Antibody substitutions at the surface of a DUF5678 protein

The surface this antibody Fv covers, on a DUF5678 domain-containing protein from Acidobacteriota, is a patch of mostly hydrophobic strand residues, bordered by helices and by loops carrying acidic side chains. Every structure and ranking described here comes from prediction, and none has been measured.

Target sequence: MTTAAADVRLELLNKAPLDSWVALSEDETRIVAVGATYEEAARKSELAGVSDPVLLKTPKMWLPLSV

Starting design: VH: EVQLVESGGGLVQPGGSLRLSCAASGFFIMAYIMNWVRQAPGKGLEWVGQIKHADKDYTTHYAESVKGRFTISRDDSKNSLYLQMNSLKTEDTAVYYCARQRHKRNRFDYWGQGTTVTVSS VL: DIVMTQTPLSLSVTPGQPASISCKSSQSLVNSNGNSDLNWVLQKPGQSPQRLIYEASNRDSGVPDRFSGSGSGTDFTLKISRVEAEDVGVYYCMQLYKGPTFGQGTKLEIK

Binder residues are marked HC for heavy chain or LC for light chain and numbered sequentially along each chain. Unmarked residues belong to the target. Each candidate is made from the best design so far and compared with it, and its substitutions carry forward only if it ranks higher.

The first candidate pairs HC Asp55→Val with HC His103→Phe. The aspartate, in CDR-H2, rests against Trp21, while the histidine, in CDR-H3, lies against Tyr38 and hydrogen-bonds to it. The candidate ranks lower. No reliable pose emerges, so the cause is uncertain, although phenylalanine cannot supply that hydrogen bond.

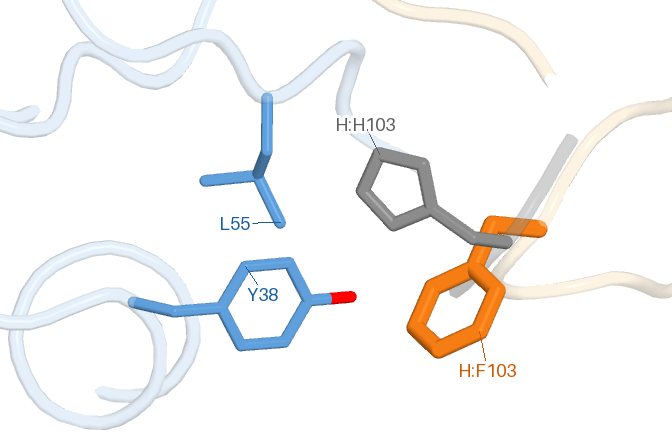
HC His103→Phe beside Tyr38 and Leu55, with the old side chain gray, the new one orange and target residues blue. In every panel, a dashed line is a polar contact in that particular model; the description keeps to bonds found in a majority of the models.

HC His53→Arg changes a CDR-H2 residue that only grazes Trp21. It ranks higher and is kept. The arginine hydrogen-bonds to the backbone of Leu55, and HC Met30 gains contact with Leu56, though HC Phe28 leaves Leu24. The longer side chain probably helps by reaching a strand backbone that histidine does not.

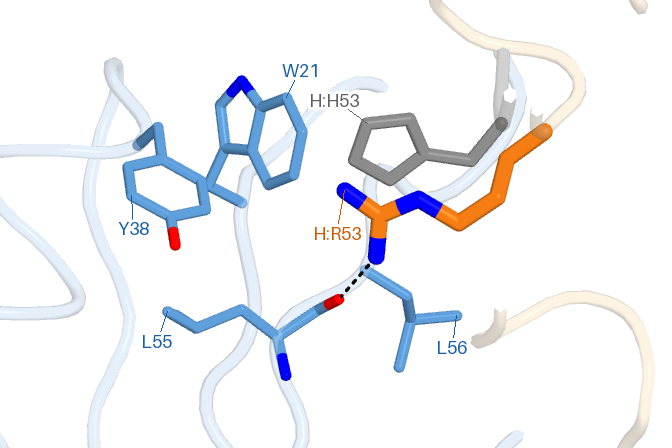
HC His53→Arg with Trp21, Tyr38, Leu55 and Leu56.

Next come HC Ala31→Ser, HC Arg53→Tyr and HC His103→Arg, at residues touching Leu56, the Leu55 backbone and Tyr38, respectively. Together they rank far lower. The binder cannot be placed with confidence, perhaps because neighboring contacts are disturbed at once.

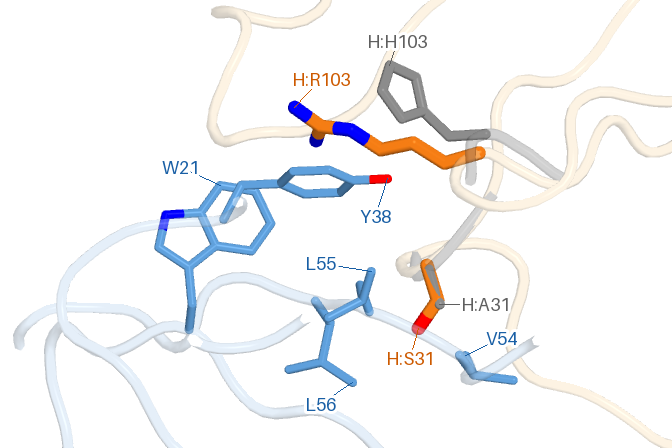
HC Ala31→Ser and HC His103→Arg near Tyr38, Leu55 and Leu56.

HC Arg102→Tyr and HC His103→Phe both alter CDR-H3. The arginine forms a salt bridge with Asp52 and hydrogen-bonds to the backbone of Asp52 and Pro53, while the histidine bonds to Tyr38. This pair ranks lower. Tyrosine still hydrogen-bonds to Asp52 and the Pro53 backbone but has no charge, and phenylalanine meets Tyr38 without a hydrogen bond. HC Lys104 gains a salt bridge to Asp52 as HC Arg107 loses its own. Either substitution could be responsible.

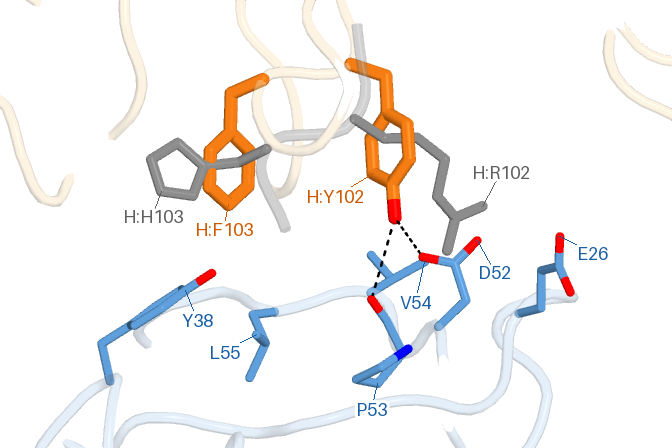
HC Arg102→Tyr and HC His103→Phe with Tyr38, Asp52 and Pro53.

HC Arg102→Ala, on its own, trims away the same side chain that holds Asp52 and Pro53. The result ranks lower. Alanine makes no lasting contact, the pose shifts, and HC His103 loses Tyr38. HC Lys104 and HC Arg105 form salt bridges with Asp52 instead, suggesting that nearby positive charge cannot fully replace this arginine's particular fit.

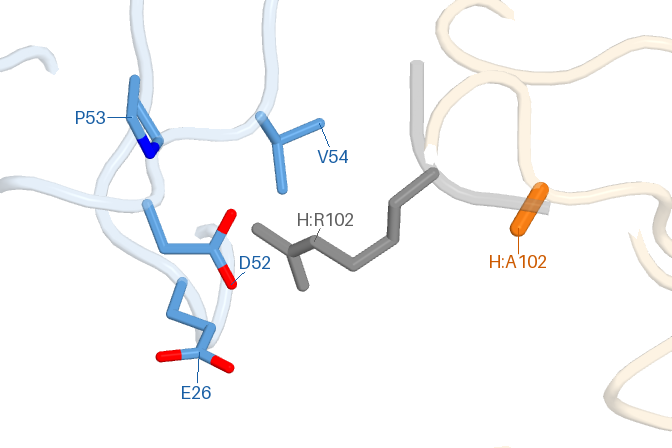
HC Arg102→Ala near Glu26, Asp52 and Pro53.

Another candidate combines HC Phe28→Asp, HC Lys104→Val and HC Arg107→Ala. The phenylalanine sits against Arg9 and Leu13, with a backbone hydrogen bond to Glu28. The lysine lies along Ala42 and Leu55, and the arginine pairs with Asp52. It ranks far lower, with no dependable pose. Placing a charge beside leucine and removing a salt bridge are both plausible costs.

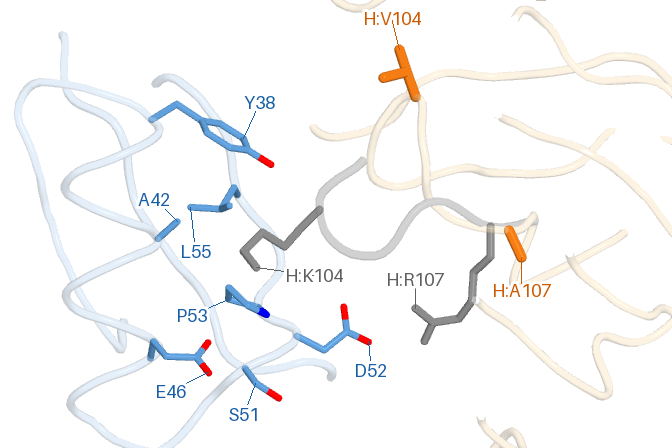
HC Lys104→Val and HC Arg107→Ala, laid onto the earlier pose, near Ala42, Asp52 and Leu55.

HC Tyr32→Gly and HC His103→Ser remove two rings. The tyrosine, in CDR-H1, hydrogen-bonds to Glu28 and covers Val54, and the histidine engages Tyr38. This candidate ranks higher, so both substitutions carry forward. Glycine has no stable contact, serine only brushes Tyr38, and HC Arg53 loses its bond to Leu55. However, HC Phe28 now reaches Leu24 and Leu56, and HC Arg100 forms a salt bridge with Glu28. The freed space may let these neighbors settle in.

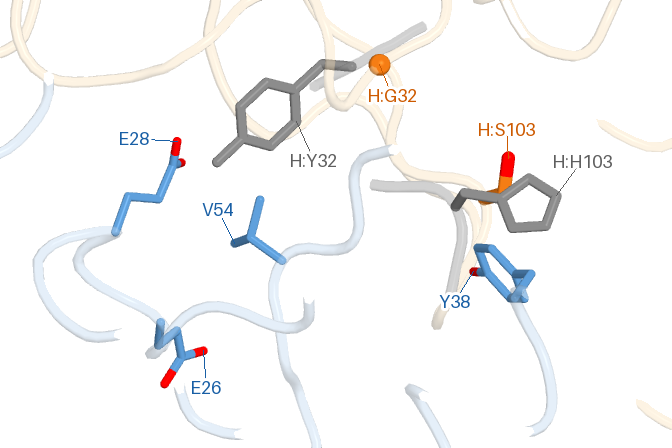
HC Tyr32→Gly and HC His103→Ser with Glu28, Tyr38 and Val54.

HC Ala31→Asn comes with HC Arg105→Ser and HC Arg107→Tyr. The alanine touches Leu56, both arginines form salt bridges with Asp52, and HC Arg105 also hydrogen-bonds to Ser51. The combination ranks far lower and yields no trustworthy pose. Stripping positive charge from around Asp52 is a likely contributor.

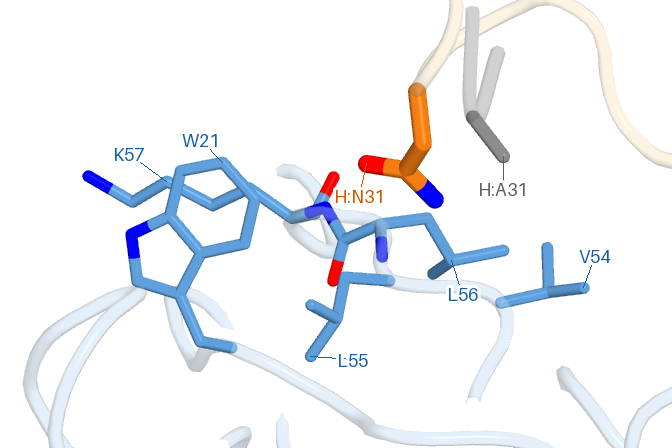
HC Ala31→Asn, laid onto the earlier pose, near Trp21 and Leu56.

HC Gly32→Tyr returns the ring to a position that now lacks a stable contact. It ranks far lower. Tyrosine regains Glu28 and Val54, and hydrogen bonds form from HC Arg53 to the Leu55 backbone and from HC Ser103 to Tyr38. Yet HC Phe28 and HC Met30 lose Leu56, and HC Arg100 loses Glu28. In this setting, the ring seems to displace more than it adds.

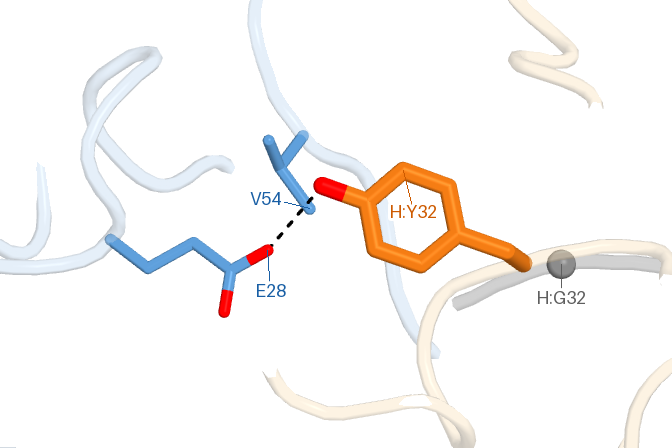
HC Gly32→Tyr with Glu28 and Val54.

HC Gly26→Pro alters a CDR-H1 residue whose backbone hydrogen-bonds to Arg9. The ranking is about level, so glycine stays. Proline only skims Arg9, but the framework residue HC Asn79 gains contact with it, possibly offsetting the lost bond.

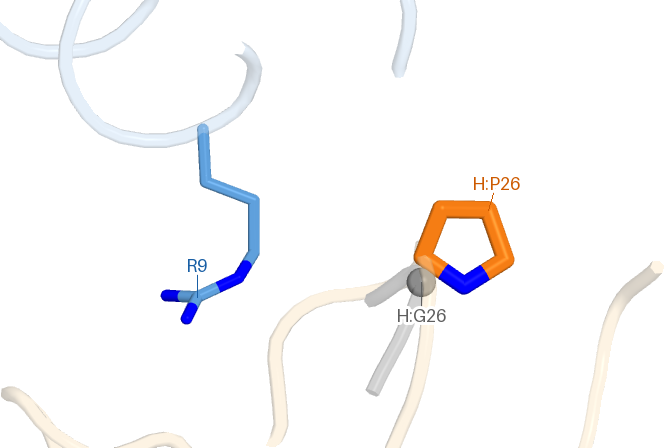
HC Gly26→Pro beside Arg9.

HC Gly26→Gln, HC Met30→His and HC Tyr110→Phe are tried together. The glycine bonds to Arg9, the methionine lies against Leu56 and Trp62, and the tyrosine grazes Glu28. This set ranks far lower. In a shifted pose, glutamine scarcely reaches Arg9, histidine keeps Leu56 but loses Trp62, and phenylalanine has no consistent contact. A polar ring may suit this hydrophobic spot less well than flexible methionine, though its effect is not isolated.

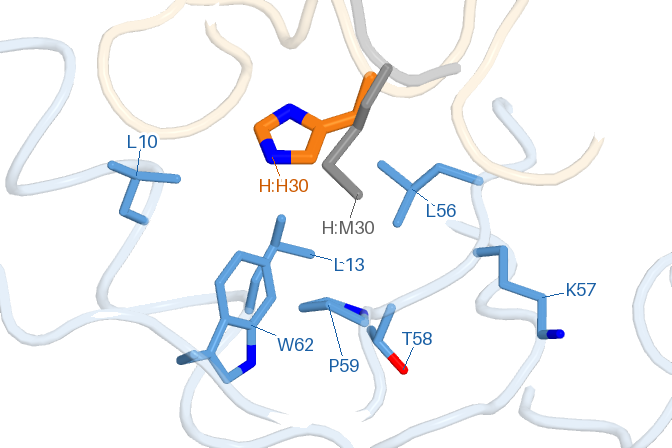
HC Met30→His near Leu13, Leu56 and Trp62.

The next candidate carries HC Ile29→Phe, HC Gly32→Tyr and HC Arg53→Trp. Neither the isoleucine nor the glycine holds the target, and the arginine now only brushes Trp21 and Tyr38. It ranks higher and becomes the best design so far. Tryptophan lies against both target rings, tyrosine engages Glu28 and Val54, and phenylalanine makes no lasting contact. HC Asp55 gains a salt bridge with Lys57 and HC Ser103 bonds to Tyr38, while losses include HC Arg100's bridge to Glu28 and HC Met30's contact with Trp62. Since the tyrosine alone ranks far lower, its companions apparently change the balance, plausibly through the new aromatic packing.

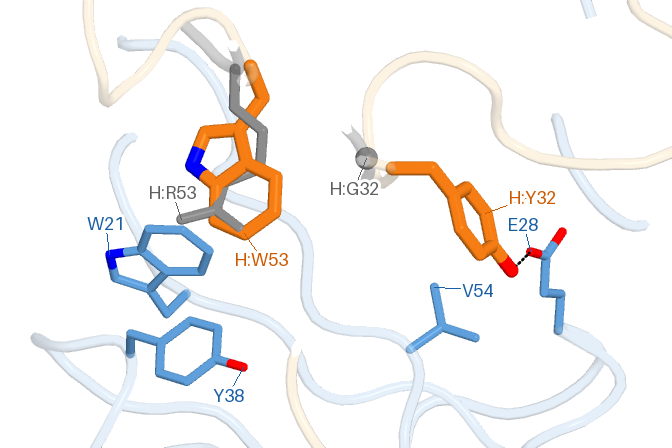
HC Arg53→Trp and HC Gly32→Tyr with Trp21, Glu28, Tyr38 and Val54.

HC Asp55→Gly and HC Arg100→Tyr replace an aspartate that touches Trp21 and pairs with Lys57, and an arginine in faint contact with Glu28. The pair ranks far lower, and its placement is uncertain. Losing the Lys57 salt bridge may matter, as may fitting a ring into CDR-H3.

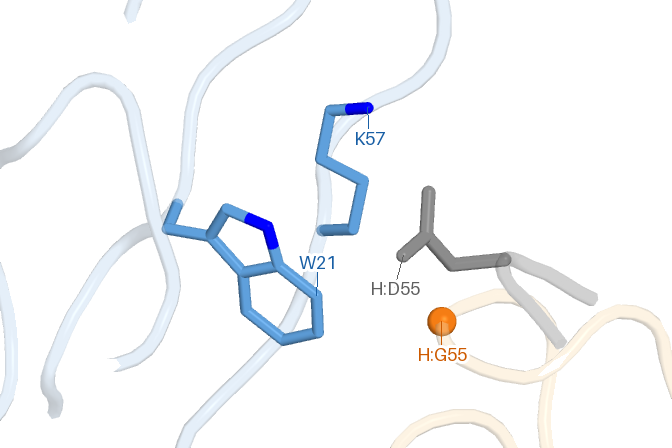
HC Asp55→Gly, laid onto the earlier pose, beside Trp21 and Lys57.

HC Phe27→Glu, HC Ala31→Met and HC Lys104→Met span two loops. The phenylalanine skims Arg9 and Glu28, and the alanine meets Leu56. The lysine runs along Ala42, Pro53 and Leu55, its backbone bonded to Tyr38. This candidate ranks far lower. The pose moves, with glutamate against Arg9, HC Met31 against Leu56 and Trp62, and HC Met104 against Trp21 and Tyr38. These contacts seem to come at the expense of others, as HC Trp53 loses Tyr38 and HC Asp55 loses Trp21.

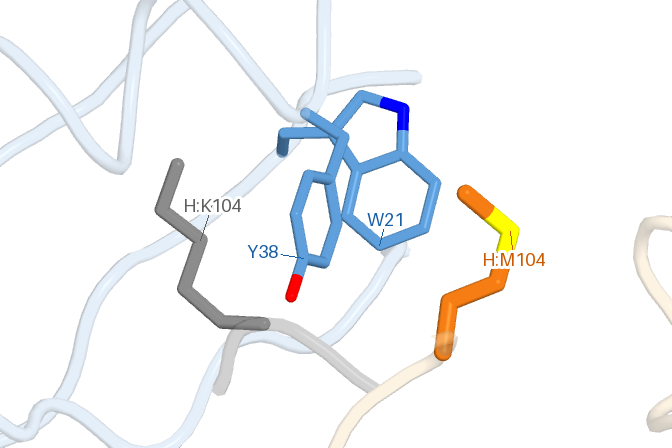
HC Lys104→Met near Trp21 and Tyr38, with the old binder laid onto the new pose.

HC Asp55→Ser and HC Arg107→Leu change salt-bridge partners of Lys57 and Asp52, respectively. They rank far lower, with no convincing pose. Neither new side chain is charged, so the lost pairings are a reasonable explanation.

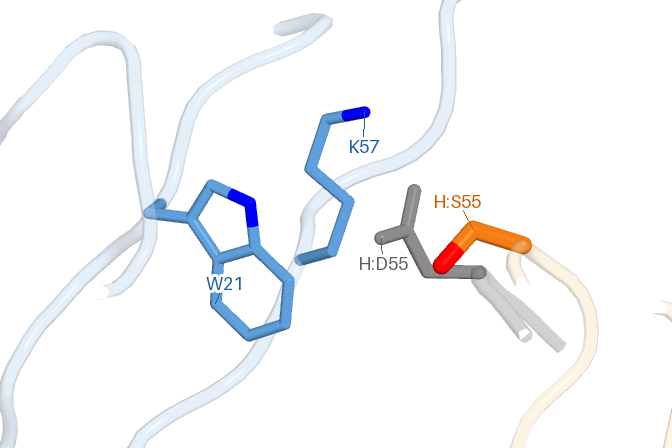
HC Asp55→Ser, laid onto the earlier pose, beside Trp21 and Lys57.

HC Ala31→Phe, HC Ser103→Asp and HC Arg107→Ser alter residues that contact Leu56, Tyr38 and Asp52, respectively. The candidate ranks far lower and cannot be reliably positioned. Crowding at Leu56 could contribute, as could a less positive CDR-H3 facing an acidic loop.

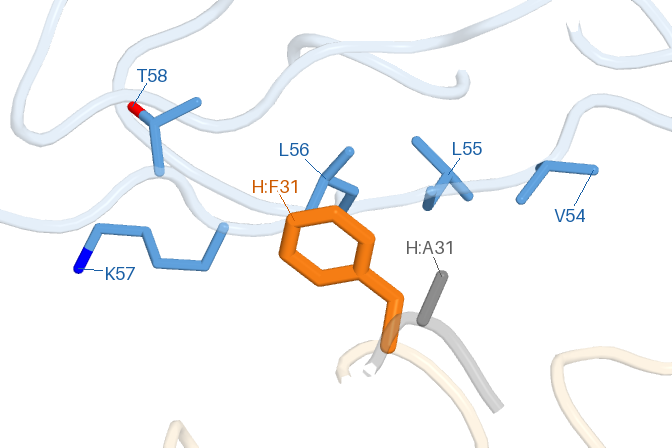
HC Ala31→Phe, laid onto the earlier pose, near Val54, Leu56 and Lys57.

HC Ser103→Ile and HC Lys104→Tyr are joined by LC Gly99→Leu in CDR-L3. The serine hydrogen-bonds to Tyr38, the lysine contacts Tyr38, Ala42, Pro53 and Leu55, and the glycine has no regular target partner. This combination ranks lower. Tyrosine keeps the lysine's contacts and adds a hydrogen bond to Glu46, isoleucine touches Tyr38 without bonding, and leucine finds no partner. HC Trp53 loses Tyr38 and HC Asp55 loses Trp21, so the added bulk may be unsettling CDR-H2.

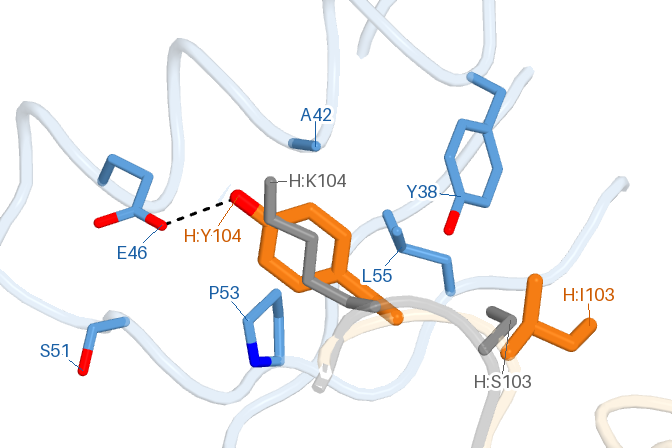
HC Lys104→Tyr and HC Ser103→Ile with Tyr38, Ala42, Glu46 and Leu55.

The best design overall carries HC Ile29→Phe, HC His53→Trp and HC His103→Ser, with HC Tyr32 back as it began. It ranks far higher than the start, and its predicted interface is moderately confident.

Final design: VH: EVQLVESGGGLVQPGGSLRLSCAASGFFFMAYIMNWVRQAPGKGLEWVGQIKWADKDYTTHYAESVKGRFTISRDDSKNSLYLQMNSLKTEDTAVYYCARQRSKRNRFDYWGQGTTVTVSS VL: DIVMTQTPLSLSVTPGQPASISCKSSQSLVNSNGNSDLNWVLQKPGQSPQRLIYEASNRDSGVPDRFSGSGSGTDFTLKISRVEAEDVGVYYCMQLYKGPTFGQGTKLEIK

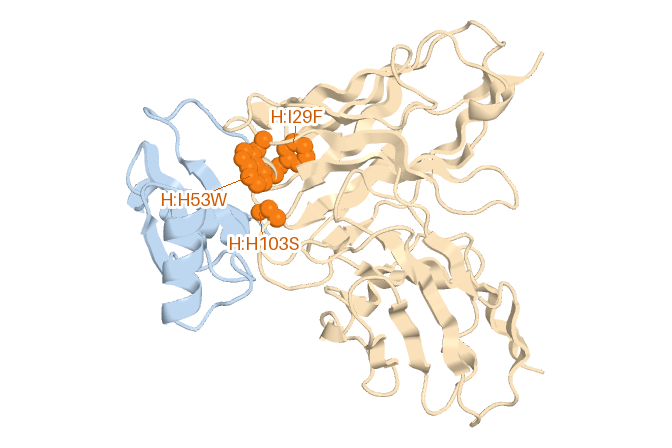
The final complex, with the target pale blue, the binder pale orange and side chains that differ from the start as orange spheres.

Against this target, the predictions favor a heavy-chain interface with a hydrophobic center and complementary charges around it. HC Phe28 covers Arg9, Leu13 and Leu24, while flexible HC Met30 and small HC Ala31 meet Leu56. A large aromatic, HC Trp53, spans Trp21 and Tyr38, with small, polar HC Ser103 alongside. HC position 32 depends on its setting: glycine is favored with HC Arg53 and HC Ser103, whereas tyrosine is accommodated when HC Trp53 and HC Phe29 come with it.

At the edges, the predictions favor acidic HC Asp55 facing Lys57, arginines at HC positions 102, 105 and 107 around Asp52, and the long chain of HC Lys104 along Ala42, Pro53 and Leu55. They disfavor removing those charges, enlarging HC Ala31, or putting a bulky hydrophobic or charged residue at HC position 103. Of these cautions, only the loss of HC Arg102 is tested alone, and the rest are inferred from substitutions made in combination.